The target is a Pseudomonas CobQ/CobB/MinD/ParA nucleotide binding domain-containing protein.

Target sequence: MKQVSKSVFNRKSIIIHNDKGGVGKSTVTINLTEAIRRATGLEDYLVVDTDPQETVNDYYDERDELGLDTPEYIARKSAILSYVQKVAHKHSFIMFDTQGADGSSSREIMTFADYMIVPVNTSGIVVNKLESLLDKVALAKANNPNMTVFIVFNMVAKSCKSLLKTYRKGVQEILDNLLAKYETNSVEAKIHICESYISHKPALYDEMVKGRNIFELAEGKSLDPRLEYEALLAEISEIVSLEMEVAA

Starting nanobody, numbered sequentially like the target: QVQLVESGGGLVQAGGSLRLSCAASGAKLPIQFMTWFRQAPGKEREFVAAVTYSGEYTTYLPSVKGRFTISRDNAKNTVYLQMSSLKPEDTAVYYCGGALSGLNGIAGRYDYWGQGTQVTVSS

Backbone model:
Amino acid sequence: MKQVSKSVFNRKSIIIHNDKGGVGKSTVTINLTEAIRRATGLEDYLVVDTDPQETVNDYYDERDELGLDTPEYIARKSAILSYVQKVAHKHSFIMFDTQGADGSSSREIMTFADYMIVPVNTSGIVVNKLESLLDKVALAKANNPNMTVFIVFNMVAKSCKSLLKTYRKGVQEILDNLLAKYETNSVEAKIHICESYISHKPALYDEMVKGRNIFELAEGKSLDPRLEYEALLAEISEIVSLEMEVAA
Amino acid sequence: QVQLVESGGGLVQAGGSLRLSCAASGAKLPIQFMTWFRQAPGKEREFVAAVTYSGEYTTYLPSVKGRFTISRDNAKNTVYLQMSSLKPEDTAVYYCGGALSGLNGIAGRYDYWGQGTQVTVSS
Repeated sequence: MKQVSKSVFNRKSIIIHNDKGGVGKSTVTINLTEAIRRATGLEDYLVVDTDPQETVNDYYDERDELGLDTPEYIARKSAILSYVQKVAHKHSFIMFDTQGADGSSSREIMTFADYMIVPVNTSGIVVNKLESLLDKVALAKANNPNMTVFIVFNMVAKSCKSLLKTYRKGVQEILDNLLAKYETNSVEAKIHICESYISHKPALYDEMVKGRNIFELAEGKSLDPRLEYEALLAEISEIVSLEMEVAA
Repeated sequence: QVQLVESGGGLVQAGGSLRLSCAASGAKLPIQFMTWFRQAPGKEREFVAAVTYSGEYTTYLPSVKGRFTISRDNAKNTVYLQMSSLKPEDTAVYYCGGALSGLNGIAGRYDYWGQGTQVTVSS
């Protein structure tokens, strides 16, 4: 397994975003954060829940009540830039979970985030809705050109795994057409459609309501969910490391 | 080599206005976060104003809010500080700083610094 470099995540901010519901944003927020901690040893990170439903905040409340290792976390819905300005020096990285609908807090975070993770699912994708999401990604990139974006297929059913190459090609074609309007391409714009994906495992992920993460719940069961998050993290680390070489 | 060069400083009467510019040259990547600082003789460096790449989000030192406006022109790789209602207390060397990472810029960790431009406000 390729090593995940601490420098890829240390002093970085990450937003998990899709304005469509039912794509598993909170689950990705929780489990990717834990994957980063496990791979890098970064301990002084902050999780910011900007969603009015506070699903991520409630998860960490439950975890803390159980006496489990819990990061610093906060629910915050406005004035994000000025808040981060006060606290960023204290944290190794900051993870943002956003509301499912396009909101002012998500738009504000996109102007300064270092990475954006865009989970998408394979079910019920309508071409014009995917175009709307990708246009918002392209606009966010126009307003934050140094941000690296990762589009990740989430909740992938076993029956859909053979179609992933086709779905990735379709997403890439739509993205290429949209980026032409900004006189750029996905490589220059640092927008990546990940090879890594997260399987649909509702029985396992539903158990997270008791303050456990996928690494804790998967022990003694299927290894696939843990390995999927580790592969995603390794892919992100490799892409960012290559970008750092080009920037140098 | 990336260089930030400030200009537009000078001597001005209290109540007057100045516009500072900070031009970036040699950058291979856009400078995501741009900031103005100032330092008066015998005092520590003080944050003044910051702006994100889009220009949409700004923050200000409370004592200058409403009097100073930060803006940027990305086509020229230049950030501006429009200063009005100047007071003798605003006398300082003004520096710009730039960060390639948004979070680093917000946290005060800059990749590039300018040489500064003197602003003197006479009473």

All structures and outcomes here are computed predictions, untested by experiment.

## Trial 1

Q: Are the binder swaps Thr52His and Gly102Met likely to reinforce the interaction?

A: No, they are predicted to undermine it severely. In the starting design, Thr52 in CDR2 rests against target Thr111, and the backbone of Gly102 in CDR3 hydrogen-bonds to target Asp114. The variant has no reliable pose; either larger side chain may crowd the interface.

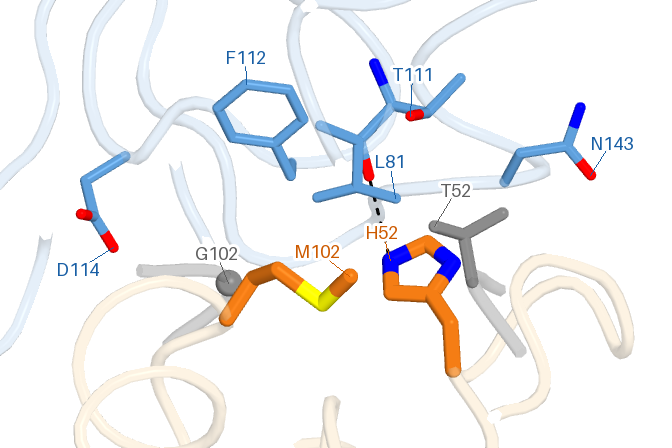
Thr52His and Gly102Met near target Thr111 and Asp114, with old side chains gray, new ones orange and target residues blue. Each close-up shows one of several predicted models, with close polar atoms joined by dashes; a bond that most other predictions lack is treated as absent in the text.

## Trial 2

Q: Do Leu29Arg and Asn104Leu reduce the binder's affinity?

A: Yes, predicted affinity falls sharply. Leu29 in CDR1 only grazes target Asn146 and Ala247, and Asn104 in CDR3 brushes target Arg11. These faint contacts do not explain why the variant cannot be placed with confidence.

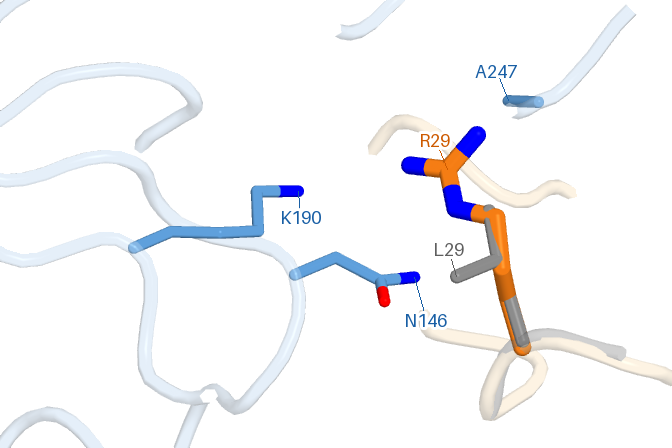
Leu29Arg with target Asn146, Lys190 and Ala247.

## Trial 3

Q: Would the Tyr57Asp and Leu103Asp variant outcompete the working design?

A: No, it is expected to lose badly. Tyr57 in CDR2 lies against target Glu108 and Thr111, while Leu103 in CDR3 nestles among target Arg11, Lys12, Ser13 and Ile94. No dependable pose emerges. Short, charged aspartates probably replace that packing poorly, and target Glu108 could repel Asp57.

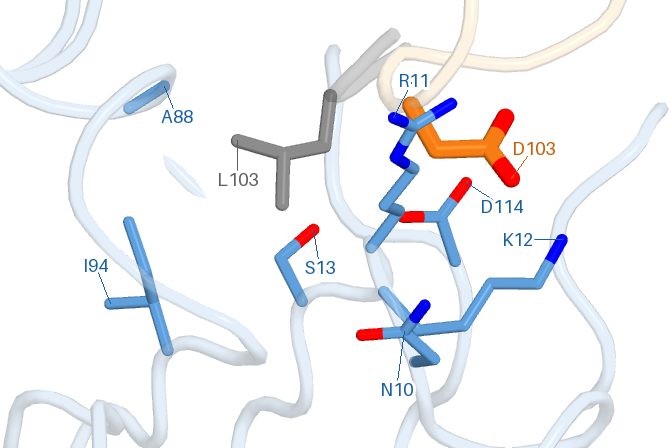
Leu103Asp, laid onto the earlier design's pose, near target Arg11, Lys12, Ser13 and Ile94.

## Trial 4

Q: Would the Tyr53Glu and Leu100Gly variant bind less well than the working design?

A: Yes, far less well by prediction. Tyr53 in CDR2 leans on target Pro145, and the backbone of Leu100 in CDR3 hydrogen-bonds to target Asn146. The variant finds no convincing position. Glutamate removes a ring suited to proline, and glycine may loosen the loop; either could be responsible.

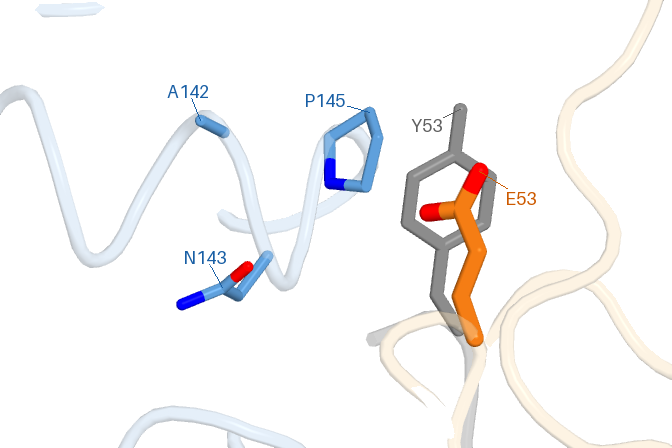
Tyr53Glu with target Ala142, Asn143 and Pro145.

## Trial 5

Q: Is the Gly102Ala and Ile106Val variant a weaker or stronger partner?

A: Weaker, as modelled. Ala102 touches target Phe112 but gives up the backbone bond to Asp114. Also in CDR3, Val106 keeps target Leu81, Val84 and Gln85 but, one carbon short of isoleucine, misses Phe112. Binder Gln32 loses its bond to target Thr111's backbone, and extra packing by binder Gln32 and Thr59 apparently cannot compensate.

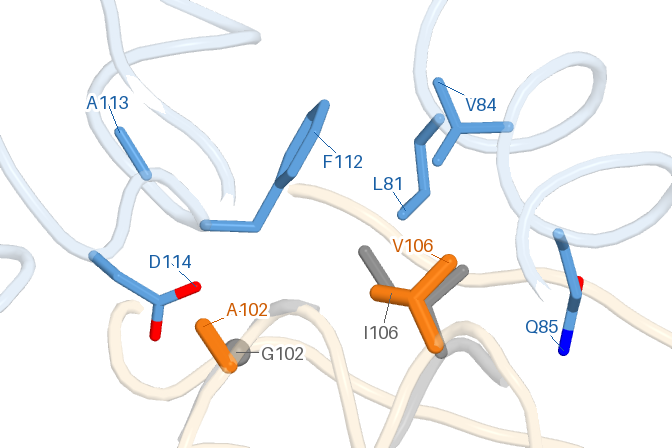
Ile106Val and Gly102Ala with target Leu81, Val84, Gln85, Phe112 and Asp114.

## Trial 6

Q: Suppose I'm considering ordering the Leu103Val and Ala107Ile variant. Does it bind better or worse?

A: Worse; predicted binding drops steeply, leaving no trustworthy pose. Valine may be too short for Leu103's site beside target Ile94. Its CDR3 neighbor Ala107 sits against Ala88 on a target helix, where isoleucine may not fit. The starting sequence remains the working design.

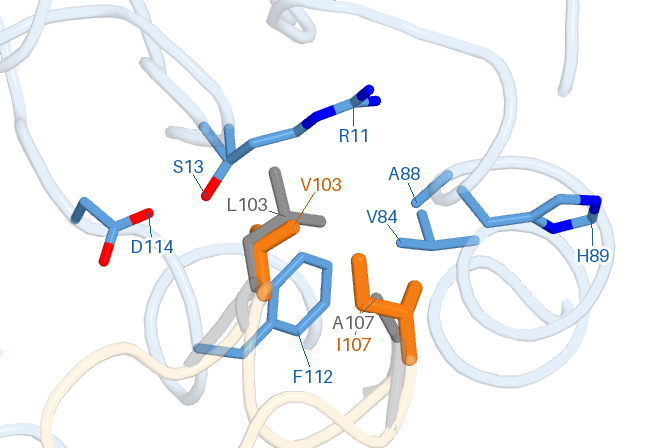
Leu103Val and Ala107Ile near target Arg11, Ser13, Ala88 and His89.

## Trial 7

Q: Are Phe33Ile and Leu103Phe likely to reinforce the interaction?

A: Yes, it is predicted to strengthen. Phe103 keeps leucine's contacts, adds target Ala88 and Phe93, and forms a backbone hydrogen bond to target Asp114. Position 33 in CDR1 merely shifts from skimming target Leu81 to skimming Phe112. Better filling by the ring at 103 seems the likelier cause, though the swaps are not separated. Both enter the working design.

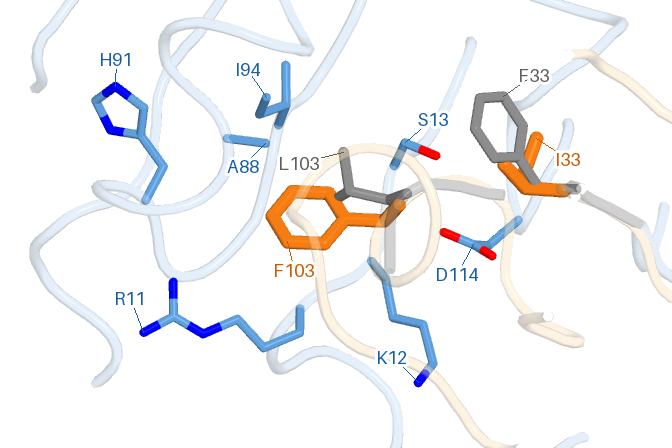
Leu103Phe and Phe33Ile with target Arg11, Lys12, Ala88, Ile94 and Asp114.

## Trial 8

Q: Do Gln32His and Glu56Gln reduce affinity?

A: Yes, computed affinity declines. In CDR1, His32 preserves glutamine's hydrogen bonds to target Asn144 and the Thr111 backbone, but packs against Phe112 instead of Asn144. In CDR2, neutral Gln56 forfeits the salt bridge to target Arg107 and only brushes Thr111. Binder Ser101 also loses its bond to target Asp114. The missing charge pair is a plausible contributor.

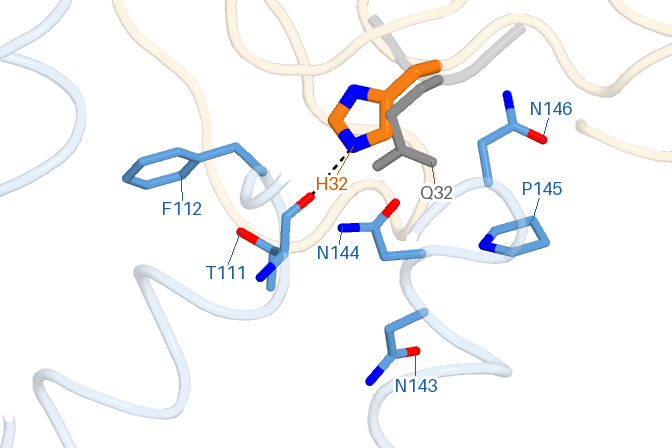
Gln32His with target Thr111, Phe112 and Asn144.

## Trial 9

Q: Would the Leu29Arg and Arg109Tyr variant outcompete the working design?

A: Yes, it is expected to. Tyr109 in CDR3 keeps the packing against target Arg11 without arginine's repelling charge. That relief may outweigh placing Arg29 near target Lys190, another positive pair. Both swaps are carried forward. Since Arg29 is tolerated here, suspicion for trial 2 shifts toward Asn104Leu, although the background differs.

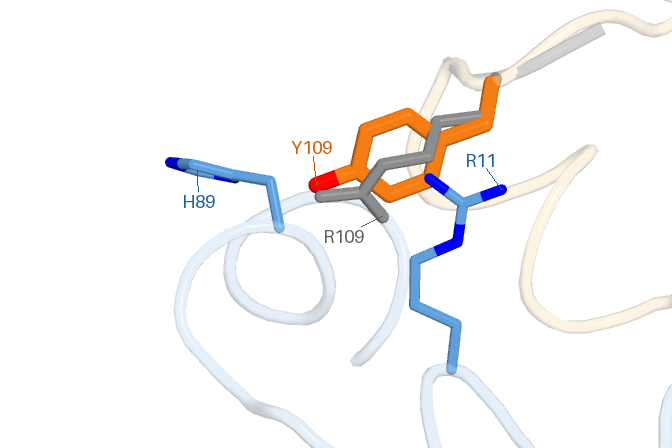
Arg109Tyr with target Arg11 and His89.

## Trial 10

Q: Would the Gln32Asn and Phe103Trp variant bind less well?

A: Yes, less well according to the prediction. The shorter Asn32 still hydrogen-bonds to target Asn144, but loses its packing there and the bond to Thr111's backbone. Trp103 gains target His91 while leaving Ser13, and binder Thr59 switches its hydrogen bond from target Ser82 to Gln85. Lost reach at 32 or excess bulk at 103 could account for it.

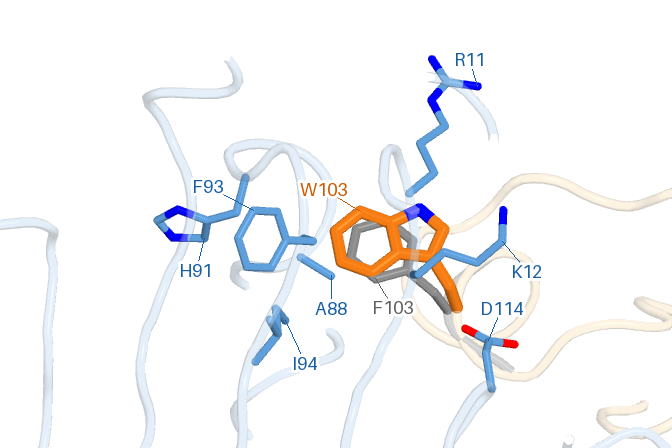
Phe103Trp with target Arg11, His91, Phe93 and Ile94.

## Trial 11

Q: Is the Tyr53Phe and Tyr110Pro variant a weaker or stronger partner?

A: Stronger, as modelled. Phe53 stays on target Pro145 and adds Asn143, suggesting that the hydroxyl is dispensable. Position 110 in CDR3 has no lasting target contact before or after, but proline may stiffen the loop, and neighboring Tyr109 now reaches target His89. Either swap could help, and both join the working design.

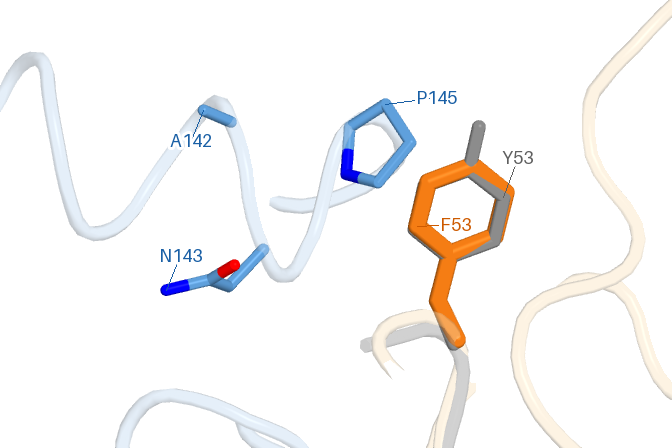
Tyr53Phe with target Ala142, Asn143 and Pro145.

## Trial 12

Q: If I'm weighing an order of the Phe103Trp and Tyr109Ser variant, should I expect better or worse binding?

A: Worse; predicted binding drops. Trp103 again reaches target His91, but this time loses its backbone bond to Asp114. Ser109 seems too small to maintain tyrosine's contacts with target Arg11 and His89. Tryptophan has now appeared in two losing pairs, though never alone.

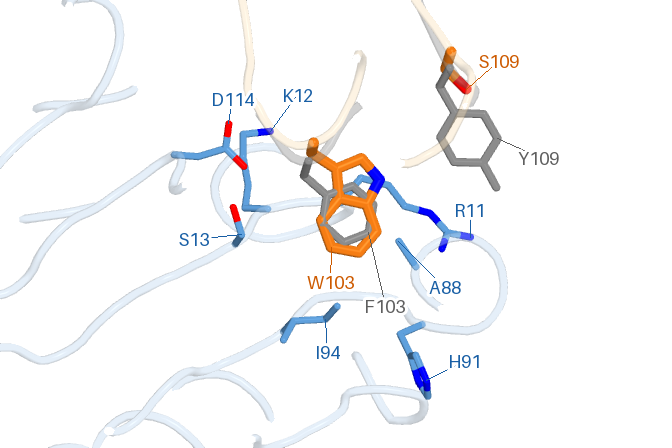
Phe103Trp and Tyr109Ser with target Arg11, His91, Ile94 and Asp114.

## Trial 13

Q: Are Leu100Asn and Tyr109Gly likely to reinforce the interaction?

A: No, they are predicted to undermine it. Asn100 retains the bond to target Asn146, which uses the binder's backbone. Gly109 lets go of target Arg11 and His89, and binder Phe53 loses target Asn143. Together with the serine result, this suggests that 109 benefits from bulk as well as neutrality.

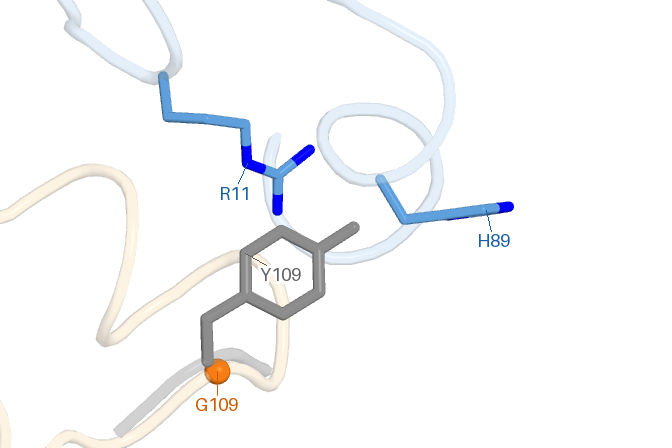
Tyr109Gly with target Arg11 and His89.

## Trial 14

Q: Do Leu100Trp and Ile106Tyr reduce affinity?

A: Yes, modelled affinity falls. Trp100 keeps the backbone bond to target Asn146 and adds no contact. Tyr106 holds target Leu81, Gln85 and Phe112 but loses Val84. Binder Thr59 loses target Leu81 and its bond to Ser82, and binder Phe53 loses target Asn143. Binder Tyr57 and Ala107 gain target Leu81 and His89 respectively, so the larger rings may be shifting the fit.

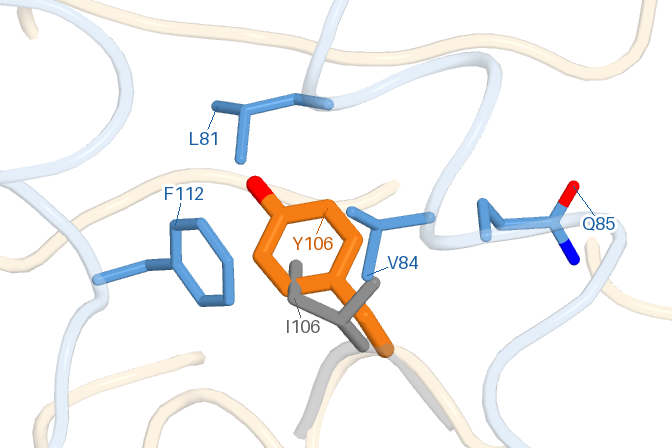
Ile106Tyr with target Leu81, Val84, Gln85 and Phe112.

## The resulting design

The best design comes from trial 11 and is predicted to bind far better than the start, with a confidently modelled interface. It carries Leu29Arg, Phe33Ile, Tyr53Phe, Leu103Phe, Arg109Tyr and Tyr110Pro.

Final sequence: QVQLVESGGGLVQAGGSLRLSCAASGAKRPIQIMTWFRQAPGKEREFVAAVTFSGEYTTYLPSVKGRFTISRDNAKNTVYLQMSSLKPEDTAVYYCGGALSGFNGIAGYPDYWGQGTQVTVSS

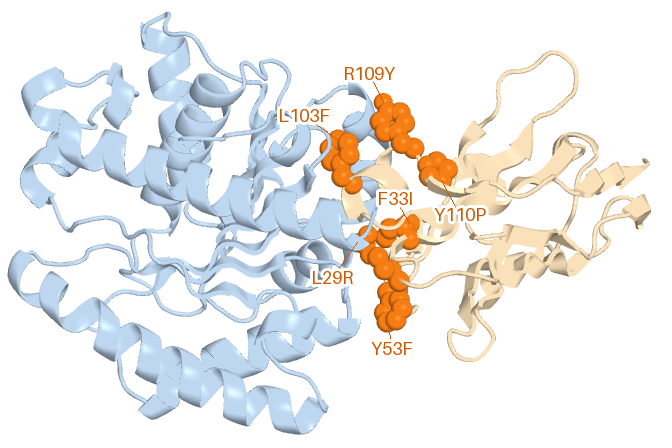
The whole final complex, with the target pale blue, the binder pale orange and changed side chains as orange spheres.

## What this target wants

Since every swap came paired, individual preferences are inferred. In CDR3, the predictions favor phenylalanine at 103, among target Arg11, Lys12, Ser13, Ala88, Phe93 and Ile94, and isoleucine at 106, spanning target Leu81, Val84, Gln85 and Phe112. They favor an uncharged aromatic at 109 against target Arg11 and His89, small residues at 102 (glycine) and 107 (alanine), and intact backbone bonds to target Asp114 and Asn146.

In the other loops, they favor Gln32 bridging target Thr111 and Asn144, a ring at 53 on target Pro145, and an acid at 56 facing target Arg107. Binder Thr52 and Tyr57 cover target Thr111, while Thr59 meets target Leu81, Ser82 and Gln85.

The predictions argue against aspartate or glutamate at the packing positions 53, 57 and 103, added bulk at 52, 102 or 107, changing the size of Phe103 or Ile106, and a tiny or positive side chain at 109.